# Minibinder swaps against a Spirochaetia MarR family regulator

An arginine stands out from a helical face of the target, a MarR family transcriptional regulator from Spirochaetia, and three side chains of the starting 87-residue minibinder gathered around it. All structures and binding outcomes here were computed, not measured.

Target sequence: MYTSLARYLAILHRHNQRYLNQVLKPYSLTSGEVGFLMSLYQAEGQTQEELSTALVIDKAATARALKVLIDKGFVTRTQDERDKRCNRIHLTEHAKALEAELTNRVRRWNQNLTERLGKELYEQICAHLASIQKELS

Starting binder: SLADLPPAEFARRVRELAEENIDDPIVLASLARAPERYAAKHGRTPEQQRVLDRLRARLRELEPEAERAEARRRRSSGSGRARAARS

Structure prediction before any mutation:
Amino acid sequence: MYTSLARYLAILHRHNQRYLNQVLKPYSLTSGEVGFLMSLYQAEGQTQEELSTALVIDKAATARALKVLIDKGFVTRTQDERDKRCNRIHLTEHAKALEAELTNRVRRWNQNLTERLGKELYEQICAHLASIQKELS
Amino acid sequence: SLADLPPAEFARRVRELAEENIDDPIVLASLARAPERYAAKHGRTPEQQRVLDRLRARLRELEPEAERAEARRRRSSGSGRARAARS
Repeated sequence: MYTSLARYLAILHRHNQRYLNQVLKPYSLTSGEVGFLMSLYQAEGQTQEELSTALVIDKAATARALKVLIDKGFVTRTQDERDKRCNRIHLTEHAKALEAELTNRVRRWNQNLTERLGKELYEQICAHLASIQKELS
Repeated sequence: SLADLPPAEFARRVRELAEENIDDPIVLASLARAPERYAAKHGRTPEQQRVLDRLRARLRELEPEAERAEARRRRSSGSGRARAARS
């Protein structure tokens, strides 16, 4: 039986995007925006370039998403004093207040997968994917 | 928003979310930060402290044993230039 991991990854990603758009609607956030917030919750003050690299999203798409997040009041942007081409991204108090709720909603997808696969298999899959991700970084 | 809840409701809601996510260290870590932020603004109750303590204890249980062992070695090895690498 032929198996295409790339096809399953693409399909599961689209399902995850639909899920995120649905559960994030009360917060006026989309799947394309929330990944930036999740990264910033782990490491505030990243530059636009650092976010683009960390999320593997091109620079133009990164700039557009950050502008939307600024307009929605989730982040602010400051110019780096040592490198004026460098903009650092900071969470607003609004975004910080929502961290636990947003993190829970985003990661509930993982809980649903754990229920379907069982904890041991889920963790084995994640360990292998994390190893591949590290090699491609 | 959790930040807008009265203290008793805040503690209950954080506990509920922690129970729903008992095996997810990323969610639990975000929940552990919520009581600290709340207390800075609204004060801290004994119930909030108990919730925070349980969250921190559960996070320690989820820490991979190799990482816990490495952390213990770093604390027990003391000072010097290795201290800079550990900080």

That arginine, the target's Arg107, met the binder's Asp24, Ile26 and Val27. The binder's second helix continued across the target's Asn104, Thr103 and Ala100, and its Arg33 and Arg37 paired with the target's Glu99. Each step applied swaps to the best binder so far, called the template, and was judged against it.

## Step 1: Ser30Thr and Arg37Tyr

Ser30Thr with Arg37Tyr was expected to give a much weaker binder. Both positions lie on the binder's second helix, where Ser30 had rested against the target's Glu99 and Thr103, and Arg37 had formed a salt bridge with Glu99. The variant could not be placed reliably on the target. Threonine adds a branch and tyrosine gives up the positive charge, so either could have been responsible. The starting design remained the template.

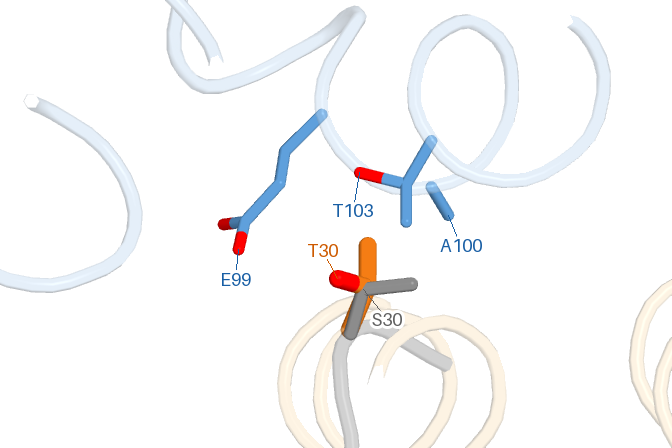
Ser30Thr laid onto the earlier pose, with the old side chain in gray, the new one in orange, and the target's Glu99, Ala100 and Thr103 in blue. In every panel, a dashed line is a polar contact in that particular model; the description keeps to bonds found in a majority of the models.

## Step 2: Ser30Ala

Predicted binding was stronger with Ser30Ala. Alanine lay against the target's Glu99 and Thr103 just as serine had, so the contact partners alone did not explain the gain. Alanine favors a helix and has no hydroxyl to bury, which may have suited this close approach. The variant became the template.

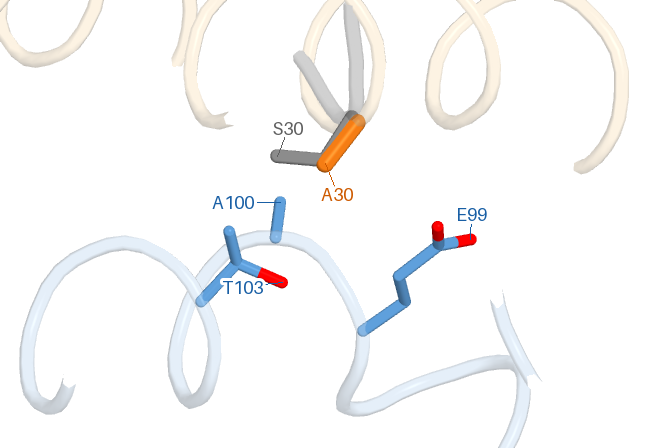
Ser30Ala beside the target's Glu99, Ala100 and Thr103.

## Step 3: Ala34Leu and Arg73Trp

Together, Ala34Leu and Arg73Trp were strongly disfavored by the calculation. Ala34, on the binder's second helix, had only grazed the target's Ala100, while Arg73, on the fourth helix, had no lasting contact with the target. No dependable binding pose emerged. Leucine may have been too large for its space, though this step alone could not separate the swaps. Neither was kept.

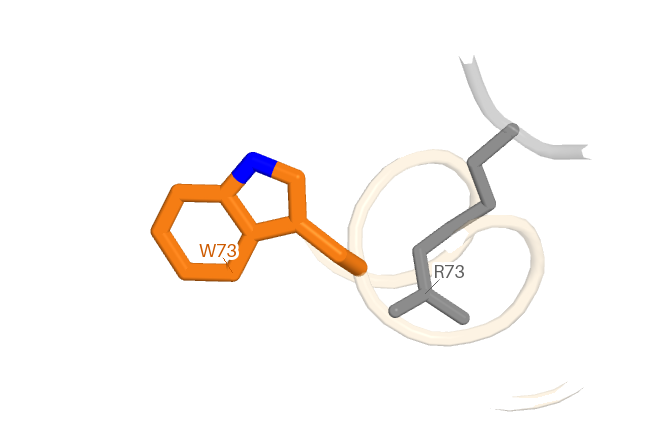
Arg73Trp laid onto the earlier pose, with no target residue near enough to draw.

## Step 4: Asp24Gln

Asp24Gln was predicted to be highly deleterious. Asp24, in the loop before the binder's second helix, had leaned on the target's Arg107 and formed a salt bridge with it. With glutamine, which is longer and uncharged, the modelled binding mode became uncertain. Loss of the charge pair was a likely cause, and the template kept its aspartate.

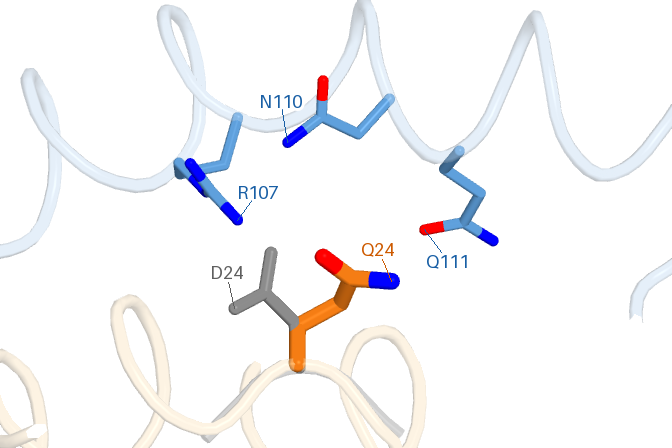
Asp24Gln with the target's Arg107, Asn110 and Gln111.

## Step 5: Arg73Trp

Alone, Arg73Trp was predicted to be neutral. Neither side chain at this fourth-helix position engaged the target consistently. This pointed to Ala34Leu as the likely source of the loss in step 3, although leucine was never tried alone. The template was unchanged.

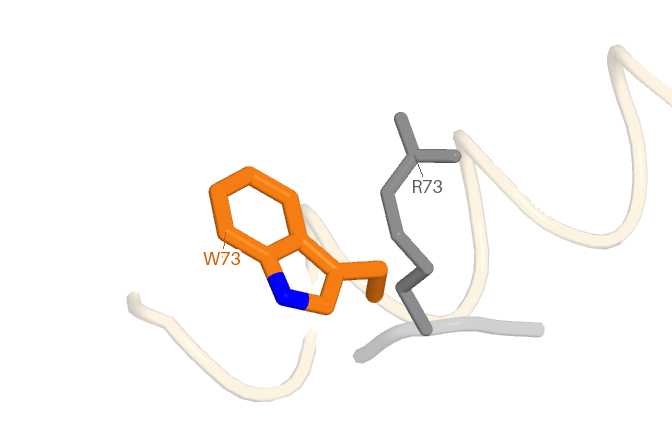
Arg73Trp with the old binder laid onto the new pose and no target residue within drawing range.

## Step 6: Glu20Arg

The calculation strongly disfavored Glu20Arg. In the template, Glu20 on the binder's first helix formed a salt bridge with the target's Arg108. The variant had no well-defined position on the target, plausibly because the swap replaced an attractive pair with two positive charges on an already basic patch. Glu20 stayed.

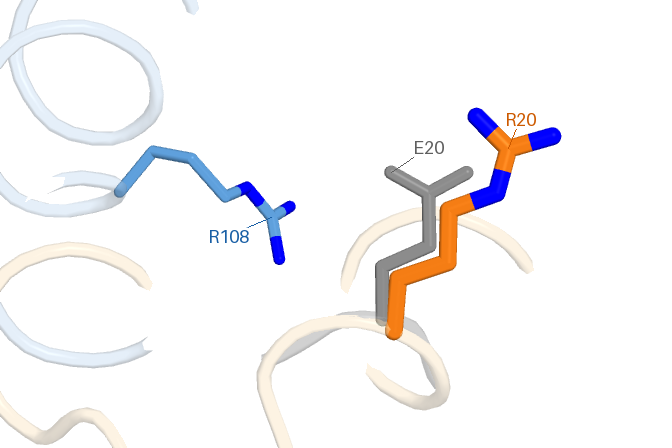
Glu20Arg laid onto the earlier pose, next to the target's Arg108.

## Step 7: Pro35Val and Arg73Trp

The variant with Pro35Val and Arg73Trp was expected to be a much stronger binder. Neither position held a steady contact with the target before or after. Nearby, however, the binder's Arg37 gained a hydrogen bond to the backbone of the target's Lys96.

Since Arg73Trp alone had been neutral on the same template, Pro35Val was the likelier contributor, by itself or with the tryptophan. Proline restricts the backbone and lacks the amide hydrogen used in helical hydrogen bonding, so replacing it may have let the second helix present Arg37 better. Both swaps entered the template.

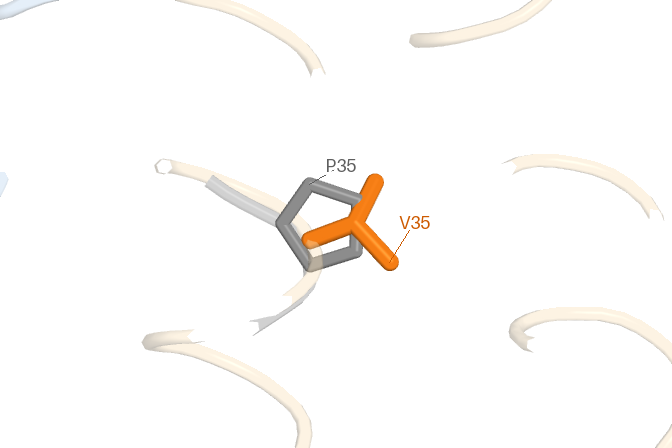
Pro35Val, with no target residue close enough to appear.

## Step 8: Asp24Gln

On the updated template, Asp24Gln was again computed to be very unfavorable. The binder's Asp24 had still been lying against the target's Arg107 in a salt bridge, and glutamine again left the complex unresolved. The gain from step 7 apparently could not cover for the missing aspartate, and the swap was dropped.

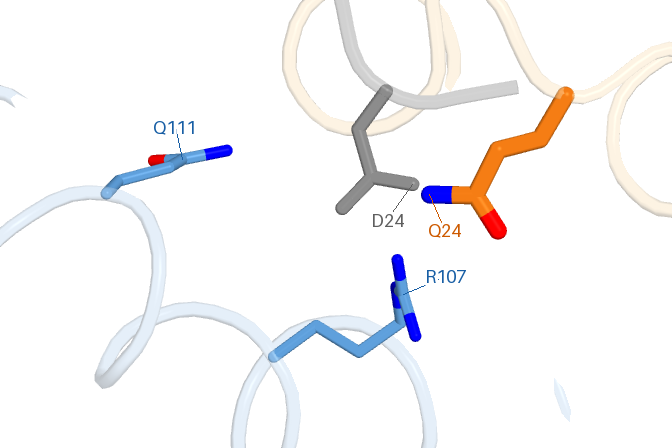
Asp24Gln laid onto the earlier pose, near the target's Arg107 and Gln111.

## Step 9: Arg37Ser and Glu47Pro

Predicted binding was far weaker with Arg37Ser and Glu47Pro. The binder's Arg37 had lain along the target's Lys96, hydrogen-bonded to its backbone and paired with Glu99. Glu47, on the third helix, had made no regular target contact. The variant yielded no trustworthy complex. Serine lacks arginine's reach and charge, but proline could also have disturbed the fold, so the cause stayed open. The template was retained.

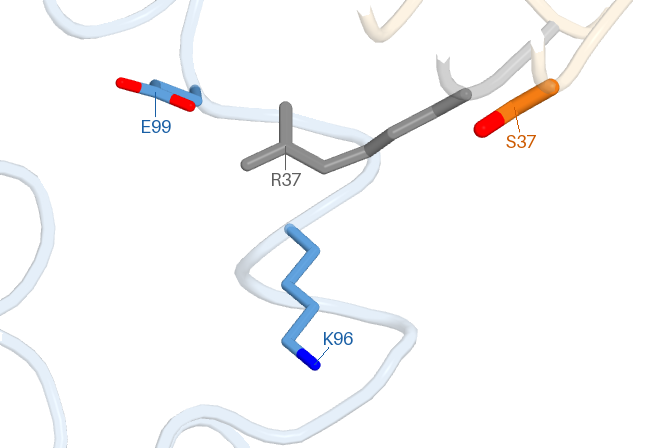
Arg37Ser laid onto the earlier pose, with the target's Lys96 and Glu99.

## Step 10: Ile26Glu

Ile26Glu was expected to make a weaker binder. Ile26, early in the binder's second helix, had rested on the target's Arg107. Glutamate kept that contact and added a salt bridge, so the contacts alone did not account for the loss. Arg107 already had a partner in the binder's Asp24, and nonpolar cover for its long side chain may have been worth more than a second acid. Isoleucine was kept.

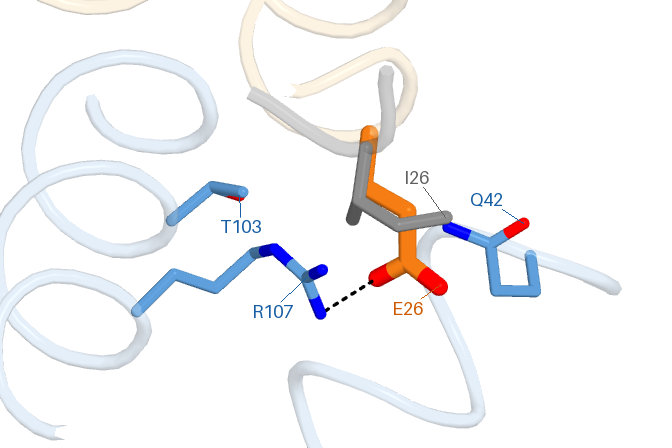
Ile26Glu among the target's Gln42, Thr103 and Arg107.

## Step 11: Ile26Glu and Gly80Ser

Ile26Glu combined with Gly80Ser was also computed to be unfavorable. Glutamate again added a salt bridge to isoleucine's contact with the target's Arg107. Position 80, in a binder loop, had no persistent target contact as glycine or serine. The result resembled Ile26Glu alone, with no sign of rescue by serine, and the template stood.

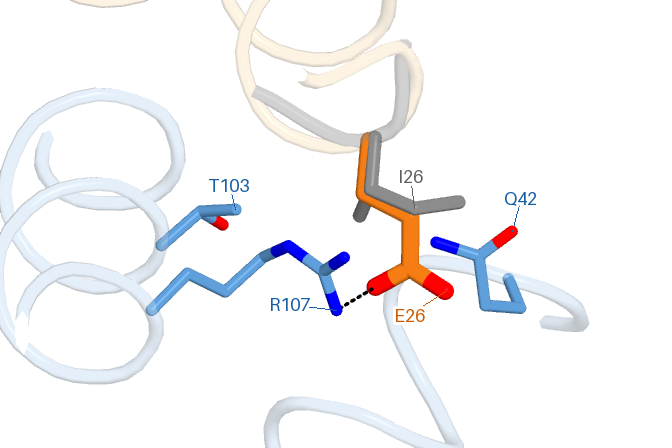
Ile26Glu in the double variant, with the target's Gln42, Thr103 and Arg107.

## Step 12: Leu2Lys and Val27Trp

Leu2Lys with Val27Trp was predicted to be severely deleterious. Leu2, in the binder's opening loop, had touched the target's Glu101 and made a backbone hydrogen bond to it. Val27, on the second helix, had nestled among the target's Thr103, Asn104 and Arg107. The variant's placement was uncertain. Tryptophan may have overfilled valine's space, though the loss of leucine's packing could also have mattered. Both swaps were discarded.

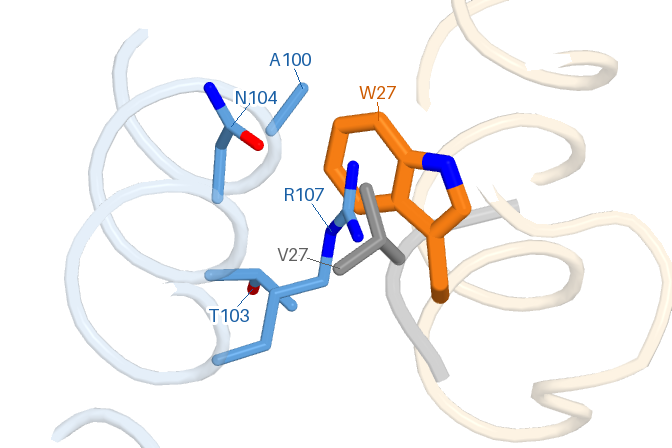
Val27Trp with the target's Ala100, Thr103, Asn104 and Arg107.

## Step 13: Ala30Val and Arg37Met

A much weaker binder was expected from Ala30Val and Arg37Met. By now the binder's Ala30 fitted against the target's Glu99, Ala100 and Thr103, while Arg37 tied into Lys96 and Glu99. No convincing arrangement was found for the variant. As in step 1, a branched residue at position 30 came with an uncharged one at 37. Methionine is long but cannot form arginine's salt bridge, so crowding, lost charge or both could have been at work. Neither swap was carried forward.

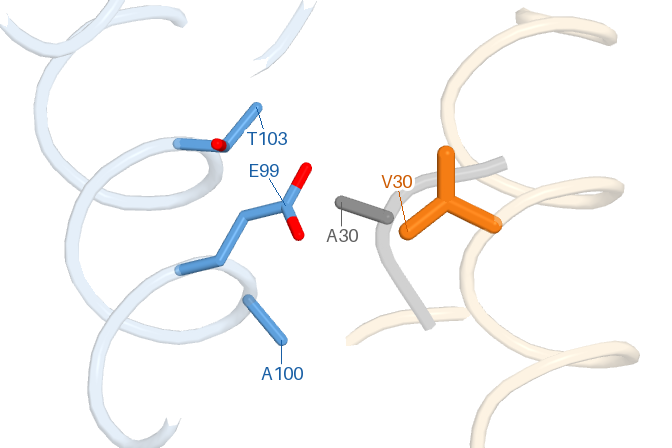
Ala30Val laid onto the earlier pose, facing the target's Glu99, Ala100 and Thr103.

## Step 14: Ala30Glu

Ala30Glu was computed to be highly unfavorable. Alanine's methyl group had sat against the target's Glu99, Ala100 and Thr103, and with glutamate the binder no longer docked with any certainty. This single swap supported the idea of a tight space, though repulsion from Glu99 could also explain it. Ala30 remained.

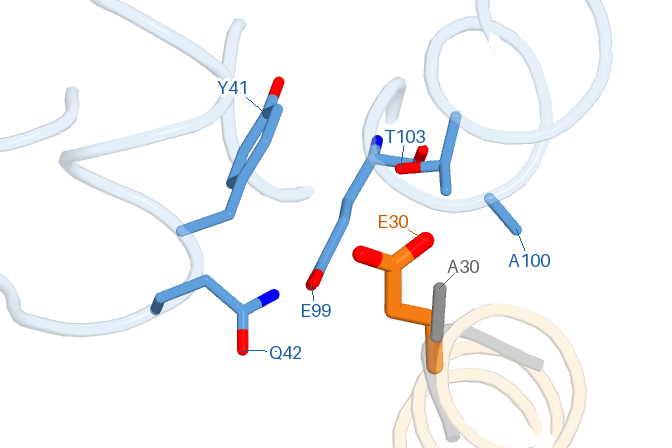
Ala30Glu laid onto the earlier pose, with the target's Tyr41, Gln42, Glu99, Ala100 and Thr103.

## Step 15: Ser1His and Val27Leu

With Ser1His and Val27Leu, predicted binding was weaker. At the binder's N-terminus, serine had brushed the target's Leu98 and Glu101, whereas histidine lay against the target's Tyr27. The binder's Leu27 kept valine's contacts with Thr103 and Asn104 but lost Arg107.

The hydrogen bond from the binder's Asn21 to the target's Asn104 also disappeared, as did the contact between the binder's Ala30 and the target's Ala100. The longer leucine may have nudged the helices apart, but its effect could not be separated from histidine's. The template did not change.

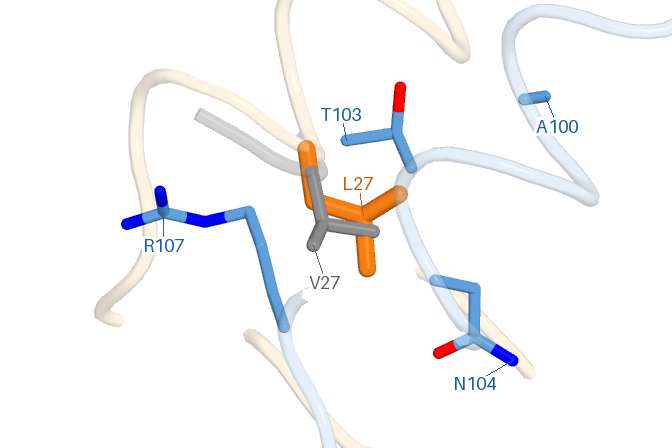
Val27Leu beside the target's Ala100, Thr103, Asn104 and Arg107.

## Step 16: Ala3Gly and Arg37Leu

The pair Ala3Gly and Arg37Leu was heavily disfavored by the calculation. Ala3, in the binder's opening loop, had only skimmed the target's Ala97, while Arg37 had engaged both Lys96 and Glu99. The variant gave no reliable pose. Leucine can supply neither arginine's hydrogen bond nor its salt bridge, making it the likelier cause, although glycine may have loosened the loop. The pair was set aside.

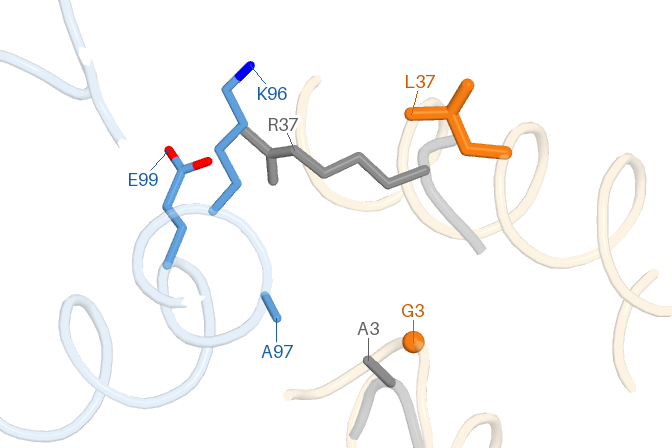
Arg37Leu and Ala3Gly laid onto the earlier pose, with the target's Lys96, Ala97 and Glu99.

## Step 17: Asp24Ser

Predicted binding was much weaker with Asp24Ser. The binder's aspartate had provided packing and a salt bridge to the target's Arg107, and with serine the interface could not be modelled with confidence. Both a smaller and a larger neutral side chain had now fared badly here, suggesting that the negative charge mattered most. The template kept Asp24.

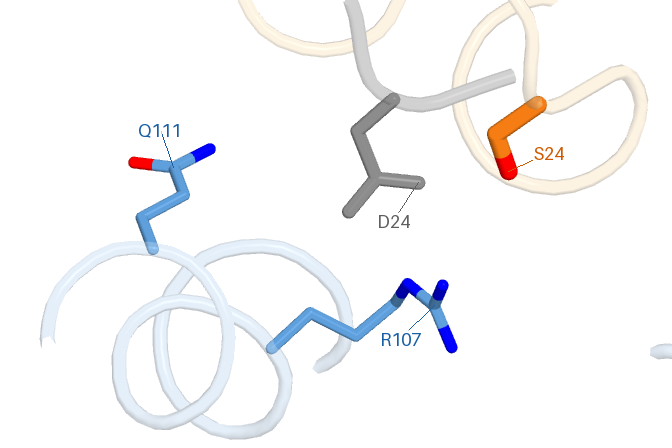
Asp24Ser laid onto the earlier pose, by the target's Arg107 and Gln111.

## Ser30Ala, Pro35Val and Arg73Trp together

The best design overall came from step 7 and carried Ser30Ala, Pro35Val and Arg73Trp. It had a confidently modelled interface and was expected to be a much stronger binder than the starting design.

Final binder: SLADLPPAEFARRVRELAEENIDDPIVLAALARAVERYAAKHGRTPEQQRVLDRLRARLRELEPEAERAEARWRRSSGSGRARAARS

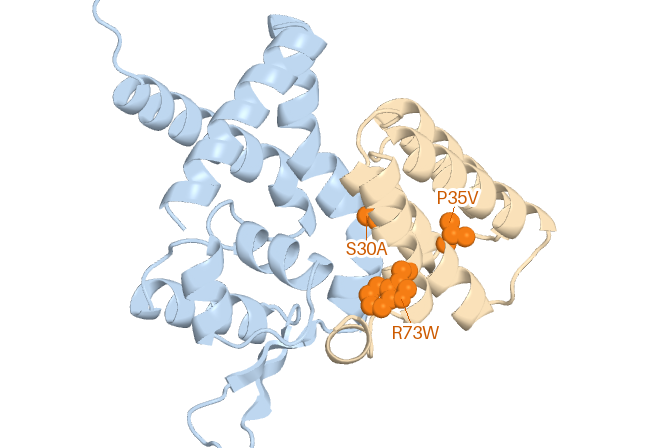
The whole final complex, with the target in pale blue, the binder in pale orange and the side chains that differ from the start as orange spheres.

## What the target wants from a binder

The predictions favored charge pairs at both ends of the site. At the basic end, these were the binder's Asp24 with the target's Arg107, and Glu20 with Arg108. Neutralizing the first or reversing the second was strongly disfavored. At the other end, the binder's Arg37 reached the target's Glu99 and the Lys96 backbone. Every variant lacking it was predicted to bind much more weakly, though each carried a second swap.

Between these ends, the predictions favored close nonpolar packing by the binder's second helix: Ile26 on Arg107, Val27 among Thr103, Asn104 and Arg107, and Ala30 against Glu99, Ala100 and Thr103. They argued against glutamate at 26 or 30, even where it added a salt bridge, and, on evidence from paired swaps, against more bulk at 27, 30 or 34. Valine in place of proline at 35 appeared helpful without touching the target, at least alongside Trp73.

The binder's Leu2 on Glu101, Asn21 on Asn104 and Gln111, Asp23 on Lys119, Leu31 on Ala100 and Arg33 on Glu99 completed the modelled interface, but none was tested alone.